The binder, an antibody Fv, covers a patch of β-strands and adjoining loops on a DUF5640 domain-containing protein from Flavobacteriaceae. This surface mixes aromatic and aliphatic side chains with polar and charged ones.

Target sequence: MNKTLILILTLLPLISFGQHLKYCESAKQVESYLSGQWRENNAESKTVYKYWFTKGKGHLSESEISENGEELIELEVQPFVEIIKYDGGFKIKFIYQYETWISELKYLNSSKLVLKRNGVETEFYKLYK

Starting design: VH: QVQLQESGPGLVKPSETLSLTCTVSGFSLDVGTFHWVRQAPGKGLEWLGVIFSTGSTLYNTPFTSRLTISVDTSKNQFSLKLSSVTAADTAVYYCARVGDEGKIHWGQGTLVTVSS VL: EIVLTQSPDFQSVTPKEKVTITCRASQSVRNYLHWYQQKPDQSPKLLIKHANTLQSGIPSRFSGSGSGTDFTLTINSLEAEDAATYYCQQFYSRITTFGQGTKLEIK

Co-folded model of the target and the binder:
């Protein structure tokens, strides 16, 4: 938050100083920012989460960073995702074959994602390479 | 309360199409994933396939050419069609729904016998 | 295809004793594994989800443990009503599979 205030990286149409979800008015804007690869901001995590959207359908794949750090090994888990707009925000529905849940979208910009489920917030940072 | 009920013919002739319907009460078909599982007499459980609330389907490899799973939202039903059946397709057929937090509801099962 | 192998295939057990049933996966399924109970002429019943999470309404004598490739279902102080066939199921891959089953009989 404070770093984005510092004139650093308003590289994108995120022209606000503050809560970026304030300026995501549509599911399409959420889809645009969410698309790409993300890693949990947790040193223990080796999972990379990739989101992409085609023709109104959202997709998620999970990969693990290999032992030597040089490869992504895609897992067989292939859920669908849906962006749900509600009064004052967005939620993301995750649809696995034998599990479905909803997370509250707490924060999203071009580099940071925060999801909340069952009272627990999880922070992710975007991978650009 | 959520209930699933299988219905369809109990006897199907070889080479014909086995057709079953699962009627769901207590939930809309636009929430969850909807599965067909079968069990041959005296054997274990065999997963056939799923239809997602998005309308997408996945079928177990041996069934990709013969199996169709579909949904009728106006009747709150999802269906199985298995073409070109043989005696090996004789089984109890279960429908199941997976909902929020991985809760699973099963139908009671229906025996389908493939015999001439 | 991910193969699940249960052990034992069959066990005759005395009431009040501890029973352990194992499920080994041919490759890691992380914690994407369920345990079911099936009594004769009944549909399967979910006991344990995600390897170790007990379903609501299931007696606390049931528990699950393990991750990756090796999983265990435990019944502490077996009751006569626990006579059934038990299945593990993985839902890690696109093609969901079940173990072959473990039949428990009460002696």
């Amino acid at each position: 938050m404070n770093k984005t205030l510092i004139l650093i990286l308003t590289l994108l149409p995120l022209i606000s100083f503050g809560q970026h979800l304030k300026y995501c008015e549509s599911a399409k804007q959420v889809e645009s920012y969410l698309s790409g690869q993300w890693r949990e901001n947790n040193a223990e995590s080796k999972t990379v989460y990739k989101y992409w959207f085609t023709k109104g359908k959202g997709h998620l794949s999970e990969s693990e960073i290999s032992e030597n750090g040089e490869e992504l090994i895609e897992l067989e888990v292939q859920p669908f995702v849906e962006i749900i707009k509600y009064d004052g925000g967005f939620k993301i529905k995750f649809i696995y074959q034998y599990e479905t849940w909803i997370s509250e979208l707490k924060y999203l910009n071009s580099s940071k994602l925060v999801l909340k489920r069952n009272g627990v917030e999880t922070e992710f940072y975007k991978l650009y390479k | 309360q959520v209930q699933l009920q299988e219905s369809g013919p109990g006897l199907v002739k070889p080479s014909e199409t086995l057709s079953l319907t699962c009627t769901v009460s207590g939930f809309s078909l636009d929430v969850g994933t909807f599965h067909w599982v079968r069990q041959a007499p005296g054997k274990g459980l065999e997963w056939l396939g799923v239809i997602f609330s998005t309308g997408s389907t996945l079928y177990n490899t041996p069934f990709t050419s013969r199996l169709t799973i579909s949904v009728d939202t106006s009747k709150n039903q999802f269906s199985l069609k298995l073409s070109s059946v043989t005696a090996a397709d004789t089984a109890v057929y279960y429908c199941a729904r997976v909902g929020d937090e991985g809760k699973i509801h099963w139908g009671q099962g229906t025996l389908v016998t493939v015999s001439s | 295809e991910i193969v699940l192998t249960q052990s034992p295939d069959f066990q005759s057990v005395t009431p009040k004793e501890k029973v352990t049933i194992t499920c080994r996966a041919s490759q890691s399924v992380r914690n994407y594994l369920h345990w079911y109970q099936q009594k004769p002429d009944q549909s399967p019943k979910l006991l344990i989800k995600h390897a170790n999470t007990l379903q609501s309404g299931i007696p606390s004598r049931f528990s699950g443990s393990g991750s990756g490739t090796d999983f265990t279902l435990t019944i502490n102080s077996l009751e006569a009503e626990d006579a059934a066939t038990y299945y593990c199921q993985q839902f890690y891959s696109r093609i969901t599979t079940f173990g072959q089953g473990t039949k428990l009989e009460i002696k």

Binder residues carry H: (heavy chain) or L: (light chain), and target residues have no prefix. Numbering runs sequentially along each chain, without an antibody scheme. All structures here are computed, as are the binding outcomes drawn from them; nothing is measured.

Initially, Tyr98 sits between the two chains, surrounded by H:His35, H:Val98, H:Ile104, L:Gln89, L:Phe91 and L:Thr96, while CDR-H2 covers Phe80 and Gln97.

## Mutant 1

Problem: What happens on changing H:valine 31 to isoleucine and L:threonine 96 to serine?

Solution: Predicted binding is improved, and this becomes the current lead. In CDR-H1, H:Ile31 only grazes Lys93, as valine does. In CDR-L3, serine gives up threonine's packing against Tyr98 and merely brushes it and Gln97. These contacts do not explain the gain.

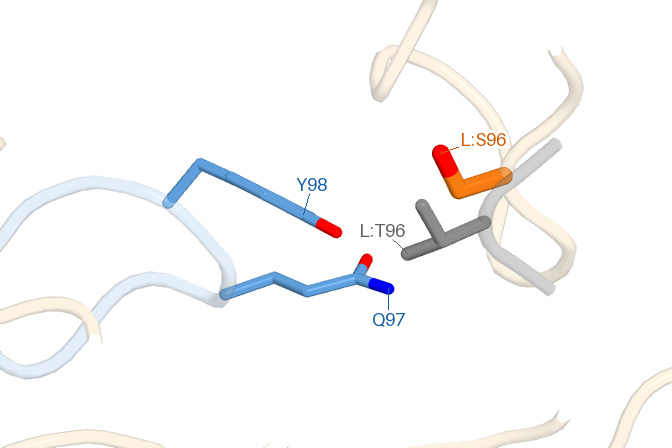
L:threonine 96 to serine beside Gln97 and Tyr98, with the old side chain gray, the new one orange and target residues blue. Each close-up shows one of several predicted models, with close polar atoms joined by dashes; only those that persist from model to model count as bonds in the text.

## Mutant 2

Problem: How does H:serine 56 to leucine fare in CDR-H2?

Solution: The mutant is far less likely to bind, by the model, and is dropped. Serine rests against Phe80, whereas leucine yields no reliable arrangement of the complex. Although leucine generally suits aromatic neighbours, it may be too bulky here.

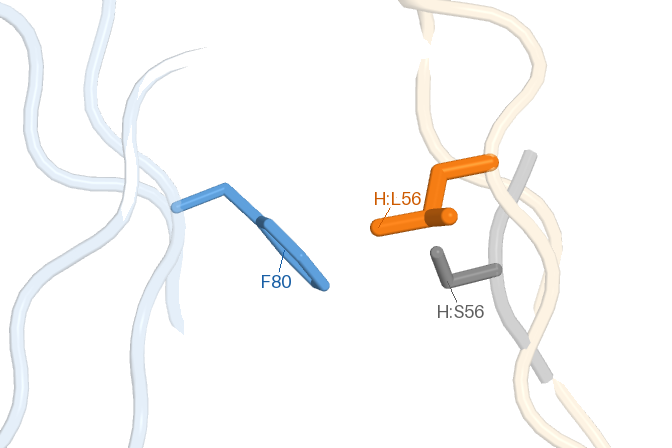
H:serine 56 to leucine beside Phe80.

## Mutant 3

Problem: What follows from H:phenylalanine 52 to leucine with L:arginine 94 to serine?

Solution: Predicted binding is greatly reduced, so the current lead stands. Beforehand, H:Phe52 lies against Phe80, Ile95 and Gln97, and L:Arg94 makes a backbone hydrogen bond to Glu76. The mutant cannot be placed with confidence. Losing the broad ring is a plausible cause, but either mutation could be responsible.

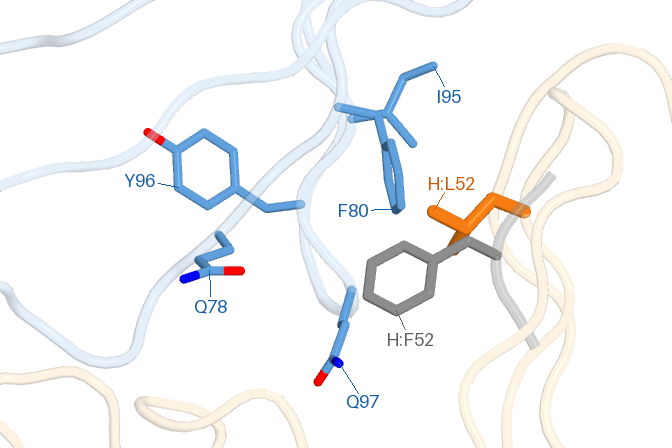
H:phenylalanine 52 to leucine near Phe80, Ile95 and Gln97.

## Mutant 4

Problem: What about H:phenylalanine 52 to tyrosine with L:serine 93 to threonine?

Solution: This mutant is predicted to bind more tightly, and both mutations are kept. Tyrosine preserves the ring's contacts and adds a hydrogen bond to Gln97, while H:Ile31 now settles against Lys93, Thr100 and Ile102. L:Thr93, like serine, only skims Glu76 and Gln97, suggesting that tyrosine matters more.

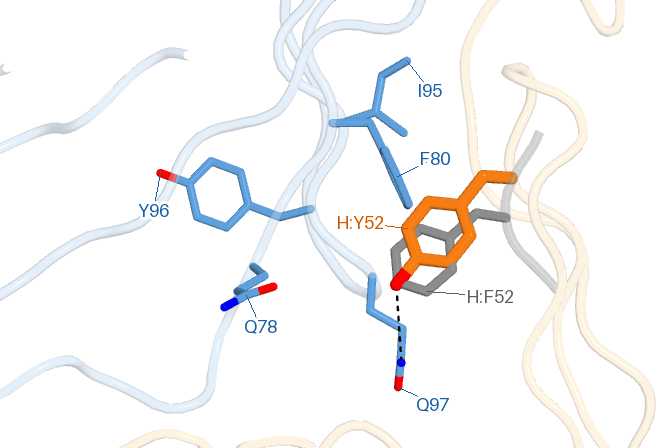
H:phenylalanine 52 to tyrosine near Phe80, Ile95 and Gln97.

## Mutant 5

Problem: How do H:glycine 32 to isoleucine and H:tyrosine 52 to phenylalanine act together?

Solution: Predicted binding is sharply reduced, and neither is kept. Glycine lightly touches Ile95 and Thr100, but isoleucine finds no stable contact. H:Phe52 loses Ile95 and the Gln97 hydrogen bond, H:Asp30 loses its backbone bond to Lys93, and H:Ile31 leaves Thr100 and Ile102. New light-chain contacts with Glu76 and Glu99 do not compensate. Replacing glycine may distort CDR-H1.

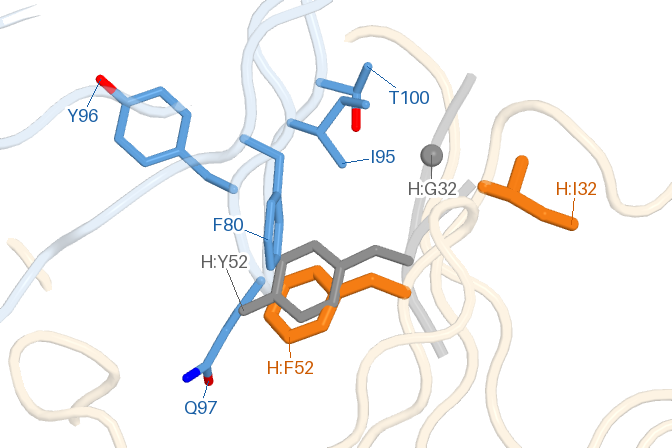
H:tyrosine 52 to phenylalanine and H:glycine 32 to isoleucine near Phe80, Ile95, Gln97 and Thr100.

## Mutant 6

Problem: In CDR-H3, what does H:aspartate 100 to glutamate do?

Solution: By the model, the mutant is more likely to bind, and it becomes the current lead. Aspartate scarcely reaches Thr100 and Trp101, whereas H:Glu100 makes a backbone hydrogen bond to Thr100. The extra methylene may let the loop sit more comfortably while retaining its charge.

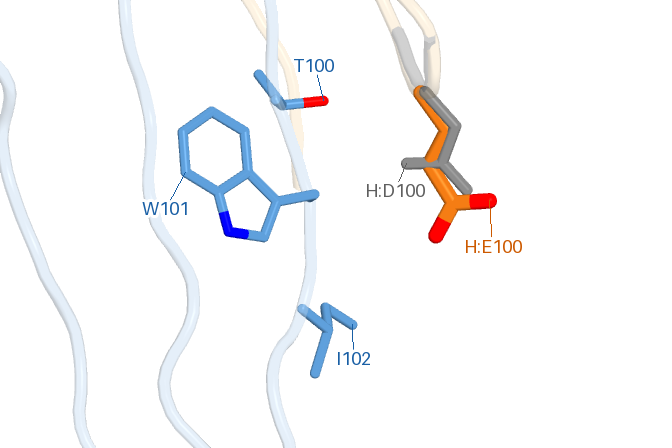
H:aspartate 100 to glutamate near Thr100, Trp101 and Ile102.

## Mutant 7

Problem: What results from H:glycine 32 to tyrosine plus H:tyrosine 52 to isoleucine?

Solution: The mutant is predicted to bind far more weakly and is discarded. With no trustworthy structure, its contacts are unknown. A ring may not fit where glycine approaches Ile95 and Thr100, and isoleucine may cover Phe80, Ile95 and Gln97 less well than H:Tyr52.

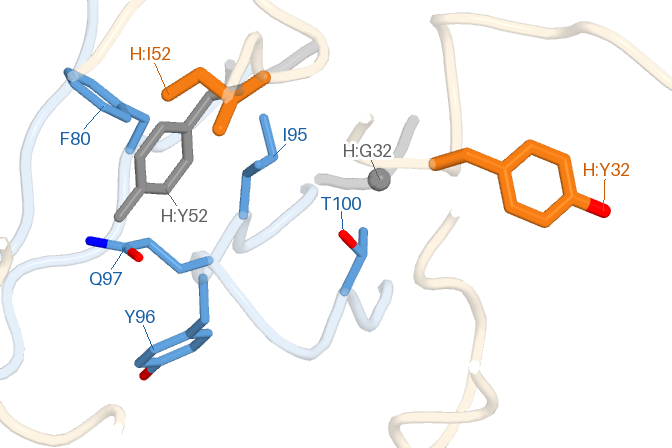
H:tyrosine 52 to isoleucine and H:glycine 32 to tyrosine near Phe80, Ile95, Gln97 and Thr100.

## Mutant 8

Problem: What is the effect of H:glutamate 100 to arginine?

Solution: Predicted binding is greatly reduced, so glutamate stays. Arginine lies against Ile102 but lacks the backbone bond to Thr100, which pairs with H:Glu101 instead. L:Tyr92 also loses its hydrogen bond to the Glu76 backbone. The reversed charge or longer side chain may shift how the binder sits.

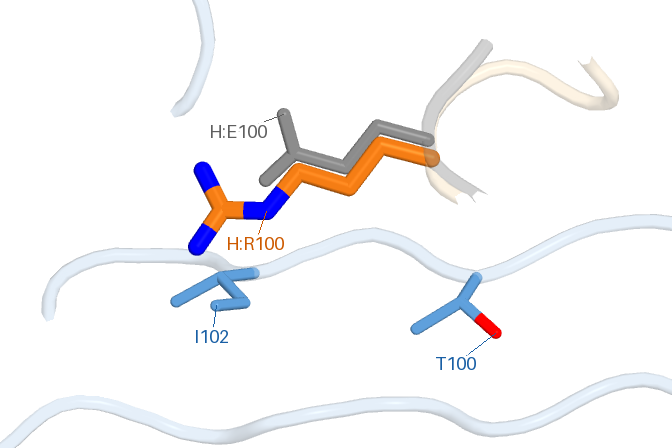
H:glutamate 100 to arginine near Thr100 and Ile102.

## Mutant 9

Problem: How does H:isoleucine 31 to valine combine with H:tyrosine 52 to phenylalanine?

Solution: The model makes this double reversion much less likely to bind, and the current lead holds. Valine loses Ile102 and only grazes Lys93 and Thr100, while L:Tyr92 loses its bond to Glu76. Phenylalanine retains the ring's packing, which hints that the shorter valine is costly, though the mutations are not separated.

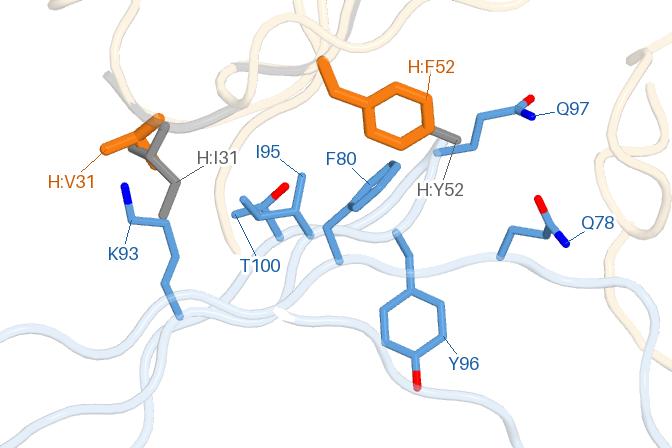
H:tyrosine 52 to phenylalanine and H:isoleucine 31 to valine near Phe80, Lys93, Gln97 and Thr100.

## Mutant 10

Problem: In CDR-L3, what comes of L:phenylalanine 91 to leucine?

Solution: Predicted binding is essentially unchanged, and phenylalanine is retained. Both side chains press against Tyr98. H:His35 loses its hold on Gln97 and Tyr98, but L:Tyr32 and L:His50 now meet Tyr98, and H:Tyr52 hydrogen-bonds to Gln97. Gains and losses appear to balance.

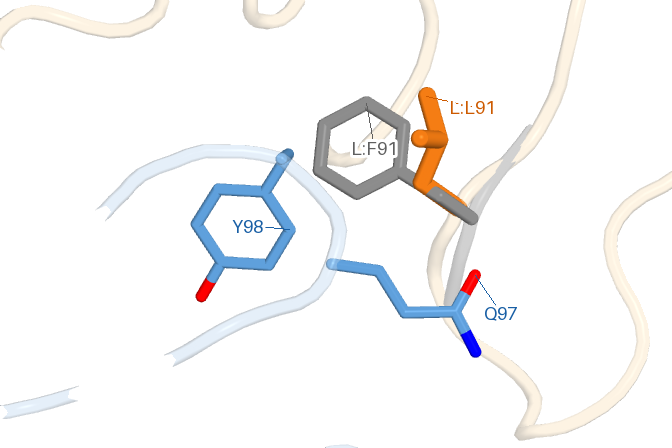
L:phenylalanine 91 to leucine beside Gln97 and Tyr98.

## Mutant 11

Problem: How does L:phenylalanine 91 to glutamate compare?

Solution: This mutant is predicted to bind much more weakly and is set aside. Glutamate still contacts Tyr98, joined by L:Tyr32, but H:His35 and H:Ile104 lose that ring. Burying a charge in this largely nonpolar pocket probably carries a penalty that leucine avoids.

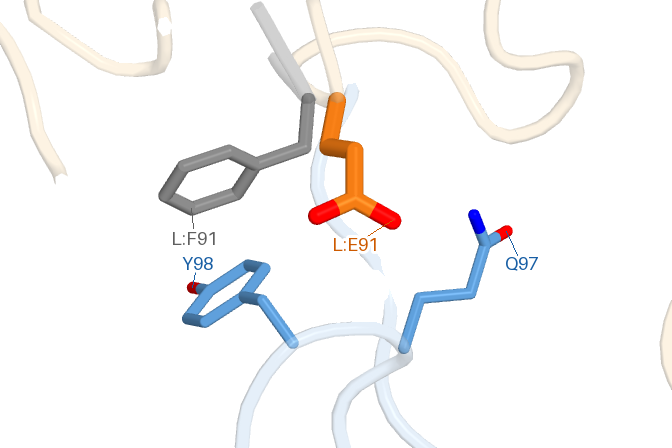
L:phenylalanine 91 to glutamate beside Gln97 and Tyr98.

## Mutant 12

Problem: What happens with H:glutamate 100 to leucine and L:arginine 30 to isoleucine?

Solution: Predicted binding is reduced, and neither is carried forward. Leucine trades the backbone bond for packing against Thr100 and Ile102. In CDR-L1, isoleucine forfeits arginine's salt bridge to Glu64 and most of its contact with Leu75. Either loss might outweigh the contacts gained elsewhere with Val77, Glu99 and Thr100.

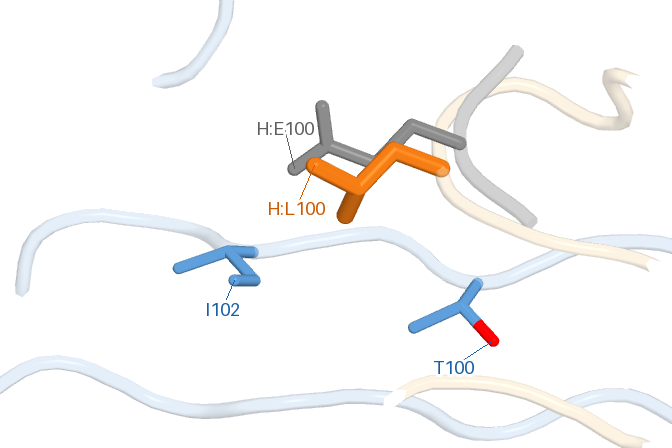
H:glutamate 100 to leucine near Thr100 and Ile102.

## Mutant 13

Problem: What does H:isoleucine 31 to phenylalanine do?

Solution: The mutant is about as likely to bind, by the model, so isoleucine stays. The ring meets the same Lys93, Thr100 and Ile102, although L:Tyr92 slips off Leu75. Either large hydrophobic side chain seems able to span this patch.

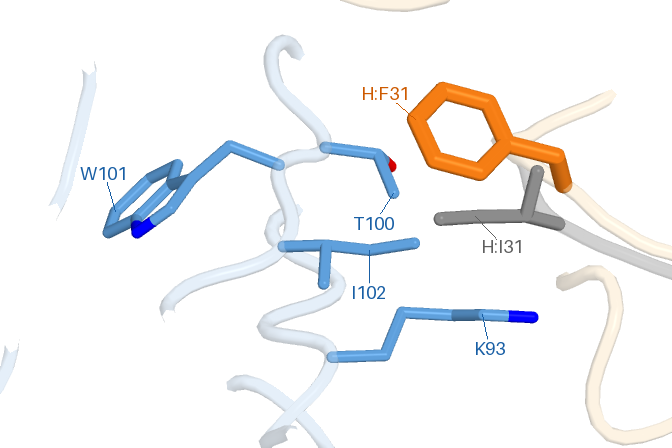
H:isoleucine 31 to phenylalanine near Lys93, Thr100 and Ile102.

## Mutant 14

Problem: In CDR-H2, how does H:threonine 54 to isoleucine fare?

Solution: Predicted binding is improved, and the mutation is kept. Threonine rests on Phe80 alone, while isoleucine also reaches Lys57. Its larger nonpolar surface probably suits both the ring and lysine's hydrocarbon stem.

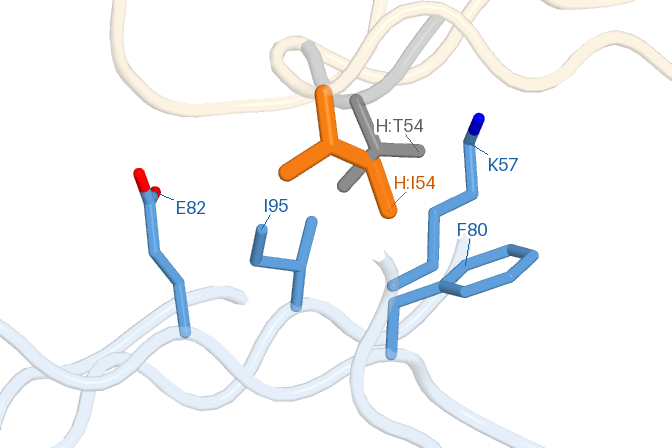
H:threonine 54 to isoleucine near Lys57 and Phe80.

## What the target wants

Mutant 14 is the best overall, with a confidently modelled interface, and is predicted to bind far more tightly than the starting design. It carries H:Ile31, H:Tyr52, H:Ile54, H:Glu100, L:Thr93 and L:Ser96.

Final design: VH: QVQLQESGPGLVKPSETLSLTCTVSGFSLDIGTFHWVRQAPGKGLEWLGVIYSIGSTLYNTPFTSRLTISVDTSKNQFSLKLSSVTAADTAVYYCARVGEEGKIHWGQGTLVTVSS VL: EIVLTQSPDFQSVTPKEKVTITCRASQSVRNYLHWYQQKPDQSPKLLIKHANTLQSGIPSRFSGSGSGTDFTLTINSLEAEDAATYYCQQFYTRISTFGQGTKLEIK

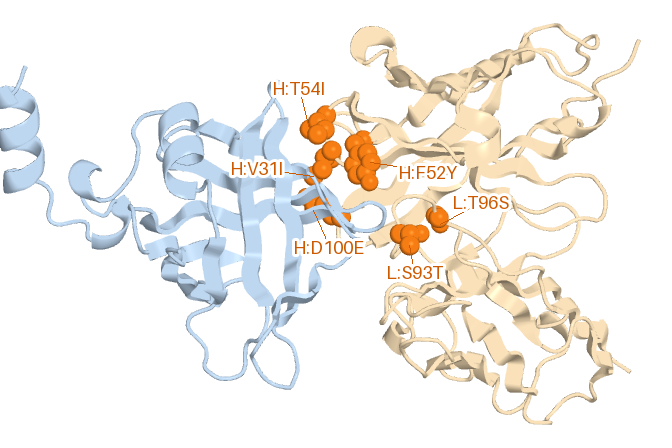
The final complex, with the target pale blue, the binder pale orange and side chains that differ from the start as orange spheres.

The predictions favor a pocket for Tyr98 with nonpolar walls (H:Val98, H:Ile104, and phenylalanine or leucine at L:91) and hydrogen-bond partners (H:His35, H:Trp47, L:Gln89). Nearby, H:Thr33 and L:Arg94 hold Gln97, L:Tyr92 follows the loop from Leu75 to Val77, and L:Arg30 pairs with Glu64.

Around Phe80, they favor tyrosine at H:52, isoleucine at H:54 and a small serine at H:56. A large hydrophobic residue suits H:31. Glutamate does best among the residues tried at H:100, although its backbone bond is not evident in the final structure.

They disfavor leucine at H:56, arginine at H:100 and glutamate at L:91. Replacing H:Gly32, removing the ring at H:52 or giving up L:Arg30 also looks risky, though that evidence comes only from paired mutations.